The target was the bacterial tRNA (guanine-N(1)-)-methyltransferase, an enzyme that methylates a guanine in transfer RNA.

Target sequence: MTIDVLTLFPEMIEQALSHSIPARAQKAGLVDIRAHQLRSWAIDRHGTVDDTPYGGGPGMVMRVDVAHAALSAIDHTHRAHRIMLSPDGDQLDQGLVKELSQKKKLILLCGRYEGFDARIEKYIDQKVSIGPYVLSGGELPALVIIDALTRLIPGVLGNQESLKDETFEDNLSDYPQFTRPEKYRGMTVPEVLLSGHHAEITKWRRSQRQEI

Its site combined two helical segments, their adjoining loops and neighboring strands. A 71-residue minibinder addressed this surface with two helices.

Starting binder sequence: GSRESVEIAREKLEEKRREIREALRDVKDAIRRGASGEEIRRATREYKDKIEQYEGFYKFYEEFKRDVEAQ

Structure prediction before any mutation:
């Protein structure tokens, strides 16, 4: 699987990917994730990527020619599933993560300012949102997608990690967890978890999961 | 202007051609050094990626240049 991130801040992506599960997946050769500087595709001498909106209004809009040039350079035959990160996109859930994990190639287009010129939508396959809130850019949503996807790639999670139940896959919440100390400020661990009776522990844990 | 943007895009194409040559040199150097199979495969993939980026940007440039000349 390959994931190409188009961004004004490739260092944000690279630094985040140097840790945890995405870093392990890349070291194991199971995913190839690359960040590309959108400004590299600017076609003026100042590296301009944005301009004022037609029709007036505050802020700046990212130019269609820069974004289109970048897409052409990294995916000119349109073999990737091209995602633009946007608050009005399809909301990310575990089902969508599973669908995206089946793609051989992904492109994650990250905006800044007031977003992209609307004509870029002709060159993308899907808009994705991580929730009904506005962020400073698409880089954090892109990292959420990458983190969620890499957990699903066969071989990324070890055998010990592959035995864990996935909370959002069966529409039930996780069960409450307890560790040492056994008593803390008058609060005690449920006695069933201290019993060593694994069938009762499993039954109790199941009873604590709620439908979500 | 638009004609200046065509010239800058052409300069970027020339830069991409240099990147292809450098990536090819990196592959040849890795083979000469007896580098690991993993290192050689990584360098080869980088070389192929540079070729693809050049081809994709060349297509963009030709369409852009054609549009400017038609005005």

All structures and binding effects below were computed, and no binder was made or tested.

## Mutant E52Y

E52, in the binder's second helix, only grazed target A73 and H76. E52Y was predicted to enhance affinity and became the parent sequence. The tyrosine lay against target I74, D75 and H76, hydrogen-bonding to T77 and to the backbone of H76 and T77. Its ring and hydroxyl probably suited a loop offering both packing surface and polar partners.

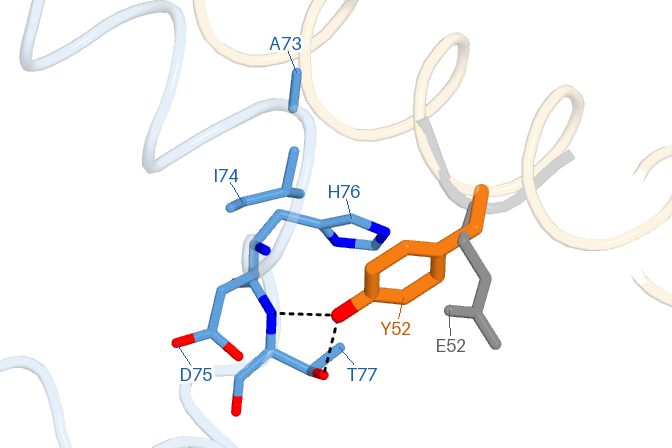
E52Y beside target A73 through T77, with the old side chain gray, the new one orange and target residues blue. In every panel, a dashed line is a polar contact in that particular model; only those that persist from model to model count as bonds in the text.

## Mutant I8V+F60W

I8, in the first helix, rested against target I43, D44 and R45, while F60, in the second, met H68 and A69. The variant's modelled grip was tighter, and both substitutions were carried forward. Valine kept the same partners, tryptophan added target I43, D65 and S72, and binder G56 gained a backbone hydrogen bond to S72. The broader ring plausibly helped, but neither substitution was tried alone.

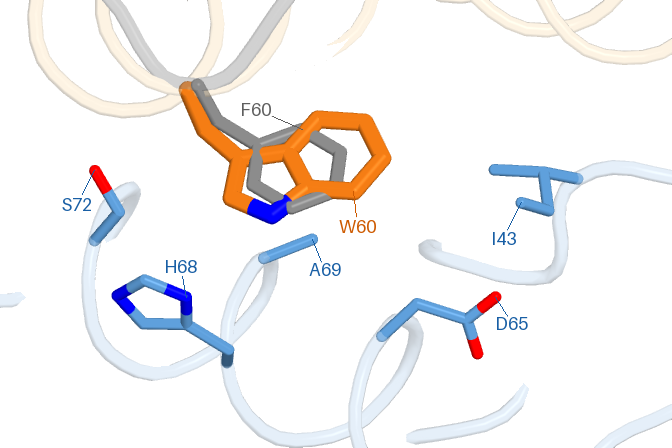
F60W with target I43, D65, H68, A69 and S72.

## Mutant F57I

F57, in the second helix, contacted target W41 and A69. F57I was predicted to weaken binding and was dropped. Isoleucine kept both partners, but hydrogen bonds from binder K12 to target A42 and from binder G56 to target S72 disappeared. Branching close to the backbone may have disturbed how the helices sat.

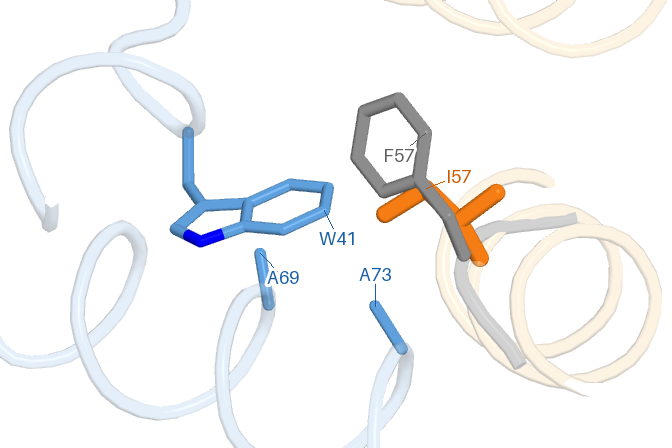
F57I with target W41, A69 and A73.

## Mutant K16F

K16, in the first helix, brushed target W41. K16F emerged as a neutral substitution for predicted binding and was not kept. The ring made equally marginal contact, apparently too peripheral to stack usefully, and binder K12 lost its hydrogen bond to target A42.

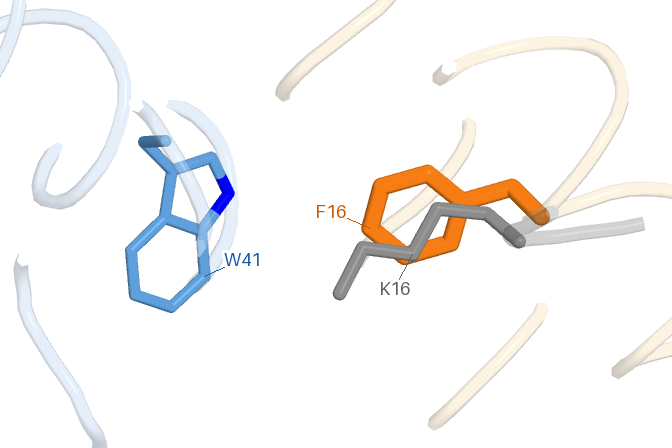
K16F beside target W41.

## Mutant V8I+D49L

V8 touched target I43, D44 and R45, and D49 formed a salt bridge with target R34. The pair was computed to be roughly affinity-neutral, so the parent sequence stood. Isoleucine kept valine's partners, while leucine leaned against R34. Packing may have offset the lost charge pair, though the substitutions' effects could not be separated.

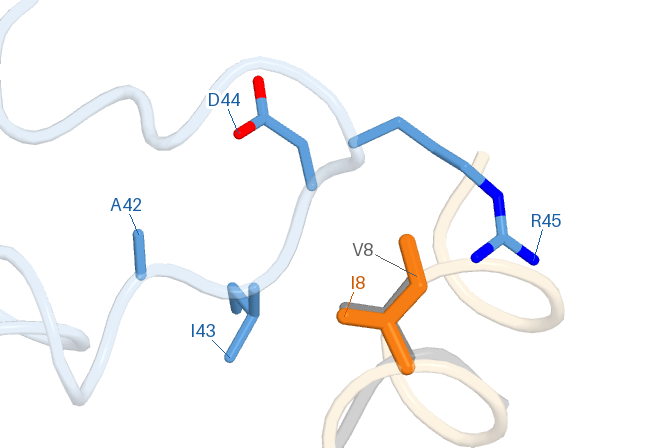
V8I with target A42, I43, D44 and R45.

## Mutant E55N

E55, in the second helix, skimmed target H76. The E55N variant's predicted grip was hardly tighter or looser, and it was set aside. Asparagine was similarly detached from H76, suggesting that the negative charge here contributed little.

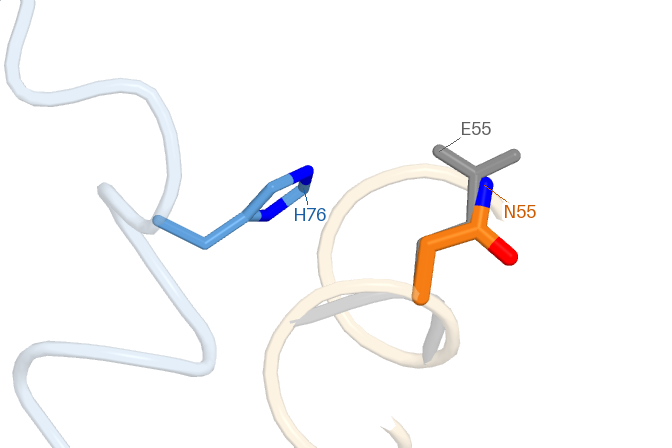
E55N beside target H76.

## Mutant A9Y

A9, in the first helix, scarcely reached target I43. A9Y was expected to strengthen binding and joined the parent sequence. Tyrosine covered target W41, A42 and I43 and hydrogen-bonded to the W41 backbone. Filling this space seemingly outweighed losses elsewhere, including binder K12's hydrogen bond to target A42.

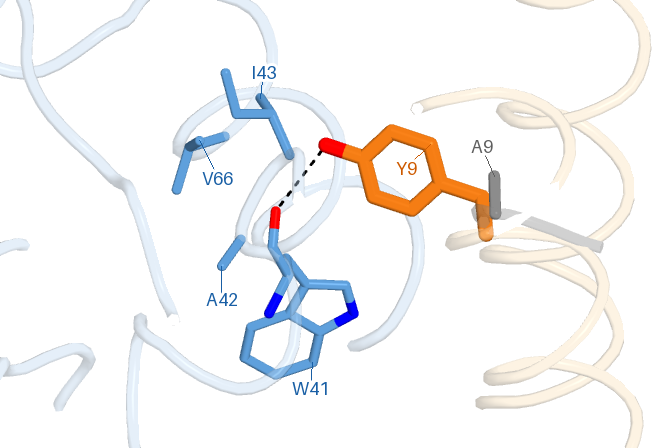
A9Y with target W41, A42, I43 and V66.

## Mutant G56Q

G56, in the second helix, made faint contact with target S72, A73 and H76. G56Q amounted to a large downgrade in predicted binding and was rejected. Glutamine hydrogen-bonded to the target's I74 backbone, but the binder shifted, losing its E4 salt bridge to target R45 and its K12 hydrogen bond to target S40. The original pose probably had no room for this side chain.

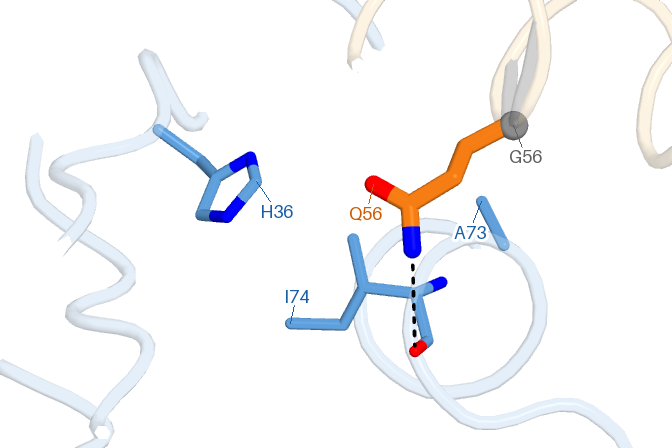
G56Q with target H36, A73 and I74, the old binder laid onto the new pose.

## Mutant G56L

The same glycine, facing target S72, A73 and H76, was replaced by leucine. G56L was predicted to reduce affinity sharply and was discarded. Leucine met target W41, A73 and I74 in a displaced pose, which cost the bonds from binder E4 to target R45 and binder S5 to target I43. Since polar and nonpolar replacements fared alike, size was the likely obstacle.

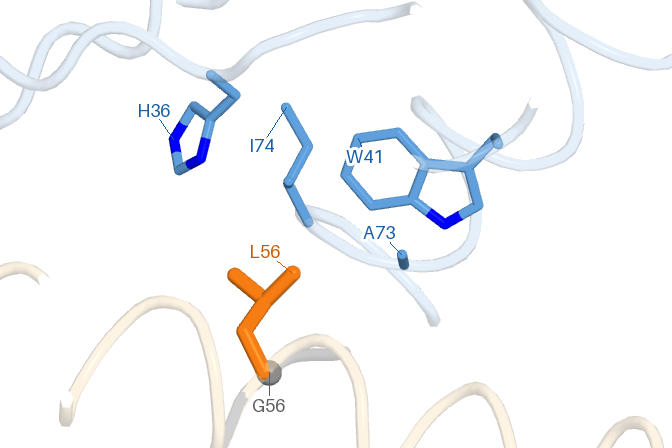
G56L with target H36, W41, A73 and I74, the old binder laid onto the new pose.

## Mutant E7Y

E7, in the first helix, lay at the fringe of target R45. The E7Y variant's computed grip was essentially unchanged, and the parent sequence remained. Tyrosine did settle against the arginine, but this contact may have been too exposed to add much.

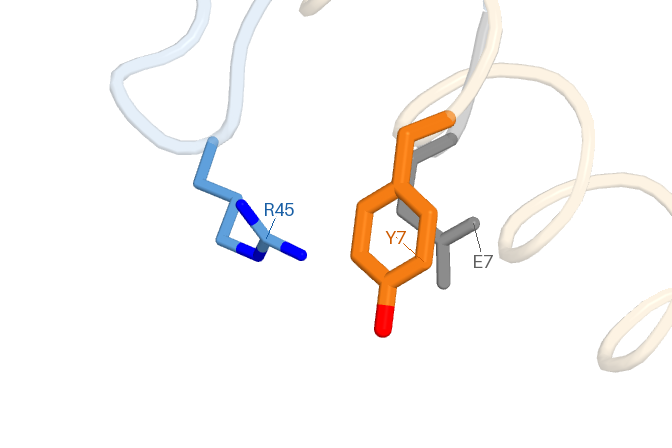
E7Y beside target R45.

## Mutant K12N+Q53M

K12 touched target S40 and hydrogen-bonded to its backbone, while Q53 rested against target A73 and I74. The prediction was that K12N+Q53M left binding about the same, and neither substitution was retained. The shorter asparagine lost the hydrogen bond, whereas methionine added contact with target H36. These effects may have cancelled, or both may have been small.

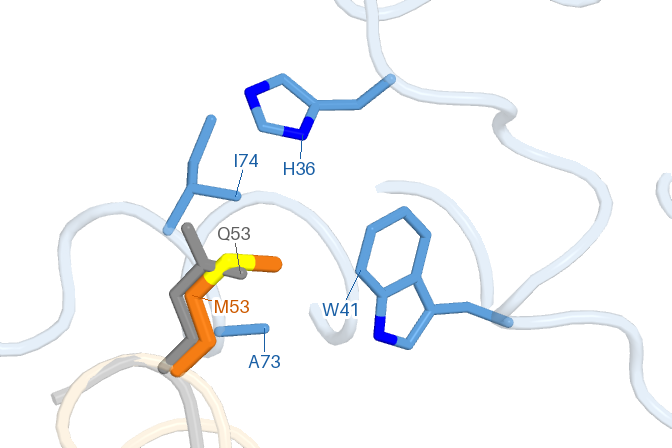
Q53M with target H36, W41, A73 and I74.

## Mutant Y52E

Y52 lay along target D75, H76 and T77, with hydrogen bonds to the latter two. The reversion Y52E was a predicted downgrade to binding, so tyrosine stayed. Glutamate merely grazed target A73, supporting the inference that tyrosine anchored the binder to this loop.

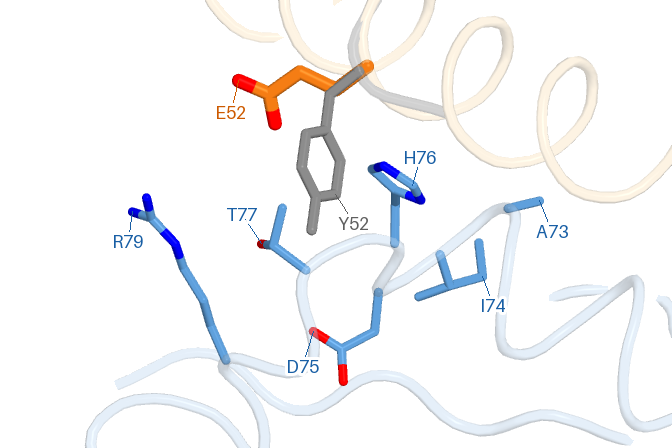
Y52E with target A73 through T77 and R79.

## Mutant Q53R

Q53, in the second helix, contacted target A73 and I74. Q53R was modelled as approximately affinity-neutral and was not adopted. Arginine kept both contacts but brought positive charge near target R34, and binder E4 lost its salt bridge to target R45. A long, flexible side chain seemed adequate here, whatever its tip.

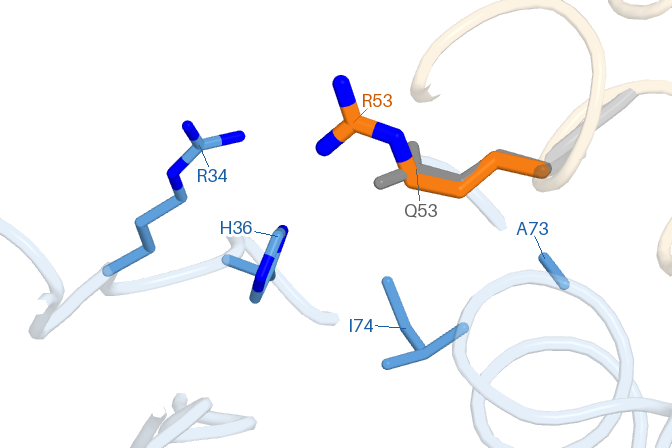
Q53R with target R34, H36, A73 and I74.

## Mutant Y9A+Y52E

Y9 engaged target W41 through I43, and Y52 engaged D75 through T77. The doubly reverted variant's predicted grip was looser, and both tyrosines stayed. Alanine and glutamate made only glancing contacts, without the tyrosines' hydrogen bonds. Because Y52E alone had already lowered predicted binding, the share due to Y9A was unclear.

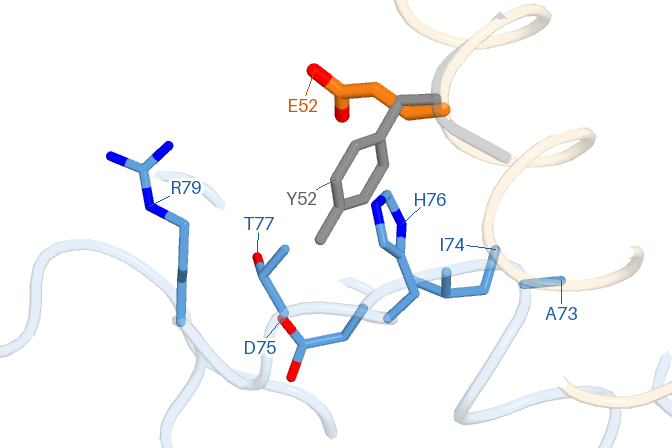
Y52E, in the double mutant, with target A73 through T77 and R79.

## Mutant V8T+G56Q

V8 sat against target D44 and R45, and G56 lightly touched S72, A73 and H76. V8T+G56Q was expected to weaken binding greatly and was abandoned. No reliable binding arrangement emerged, so new contacts could not be assigned. G56Q alone had caused a large predicted loss, leaving threonine's effect unknown.

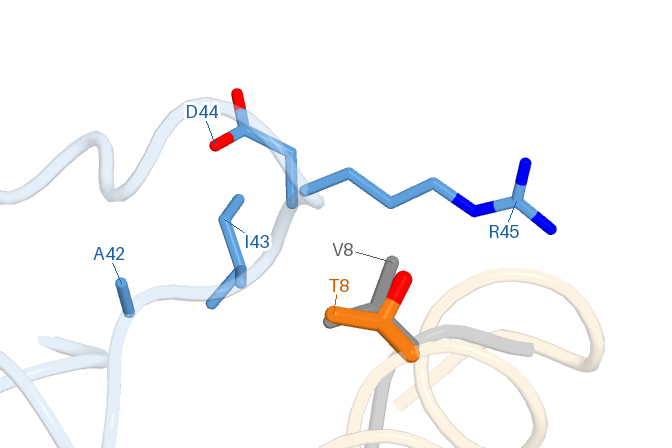
V8T with target A42, I43, D44 and R45.

## Mutant R45F+F57L

Binder R45 formed a salt bridge with target D32 but lay near the like-charged R34, while F57 contacted target W41 and A73. The pair proved about neutral for predicted binding and was not carried forward. Both new side chains made only light contact. Relieved repulsion or new packing by binder K12, Y52 and E55 may have compensated, but the contacts did not settle why this pair was tolerated when F57I was not.

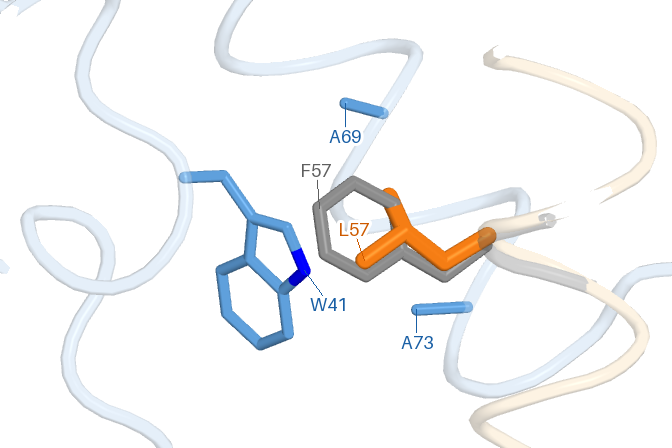
F57L with target W41, A69 and A73.

## The resulting binder

The best design carried I8V+A9Y+E52Y+F60W and was predicted to bind far better than the starting binder, with a confidently modelled interface.

Final binder sequence: GSRESVEVYREKLEEKRREIREALRDVKDAIRRGASGEEIRRATREYKDKIYQYEGFYKWYEEFKRDVEAQ

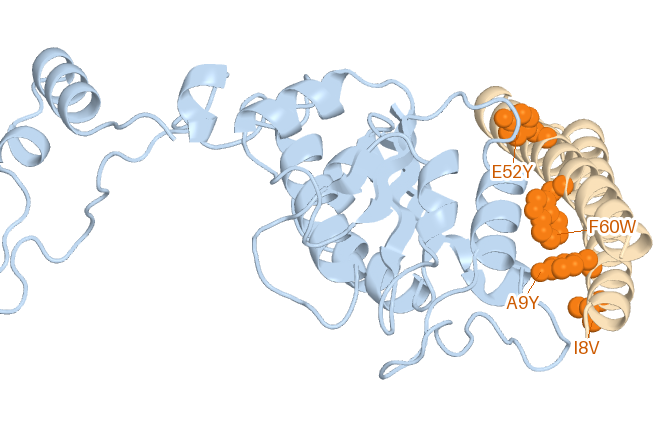
The final complex, with the target pale blue, the binder pale orange and side chains that differ from the start as orange spheres.

The predictions favored tyrosines at binder positions 9 and 52, where they combined packing with backbone hydrogen bonds to target W41 and to the H76–T77 loop, respectively. They also favored tryptophan at 60, across target D65, H68, A69 and S72, together with valine at 8, although isoleucine there appeared tolerable. At 57, beside target W41, phenylalanine was preferred to isoleucine.

Salt bridges flanked these contacts, linking binder E4 and E11 to target R45, binder E46 and D49 to target R34, and binder R45 to target D32. Those made by binder D49 and R45 were replaceable in double mutants, and the substitutions tried at 7, 16, 53 and 55 offered little. Above all, the predictions favored keeping glycine at 56 and avoiding bulk there, probably so that the second helix could lie close to target S72 and A73.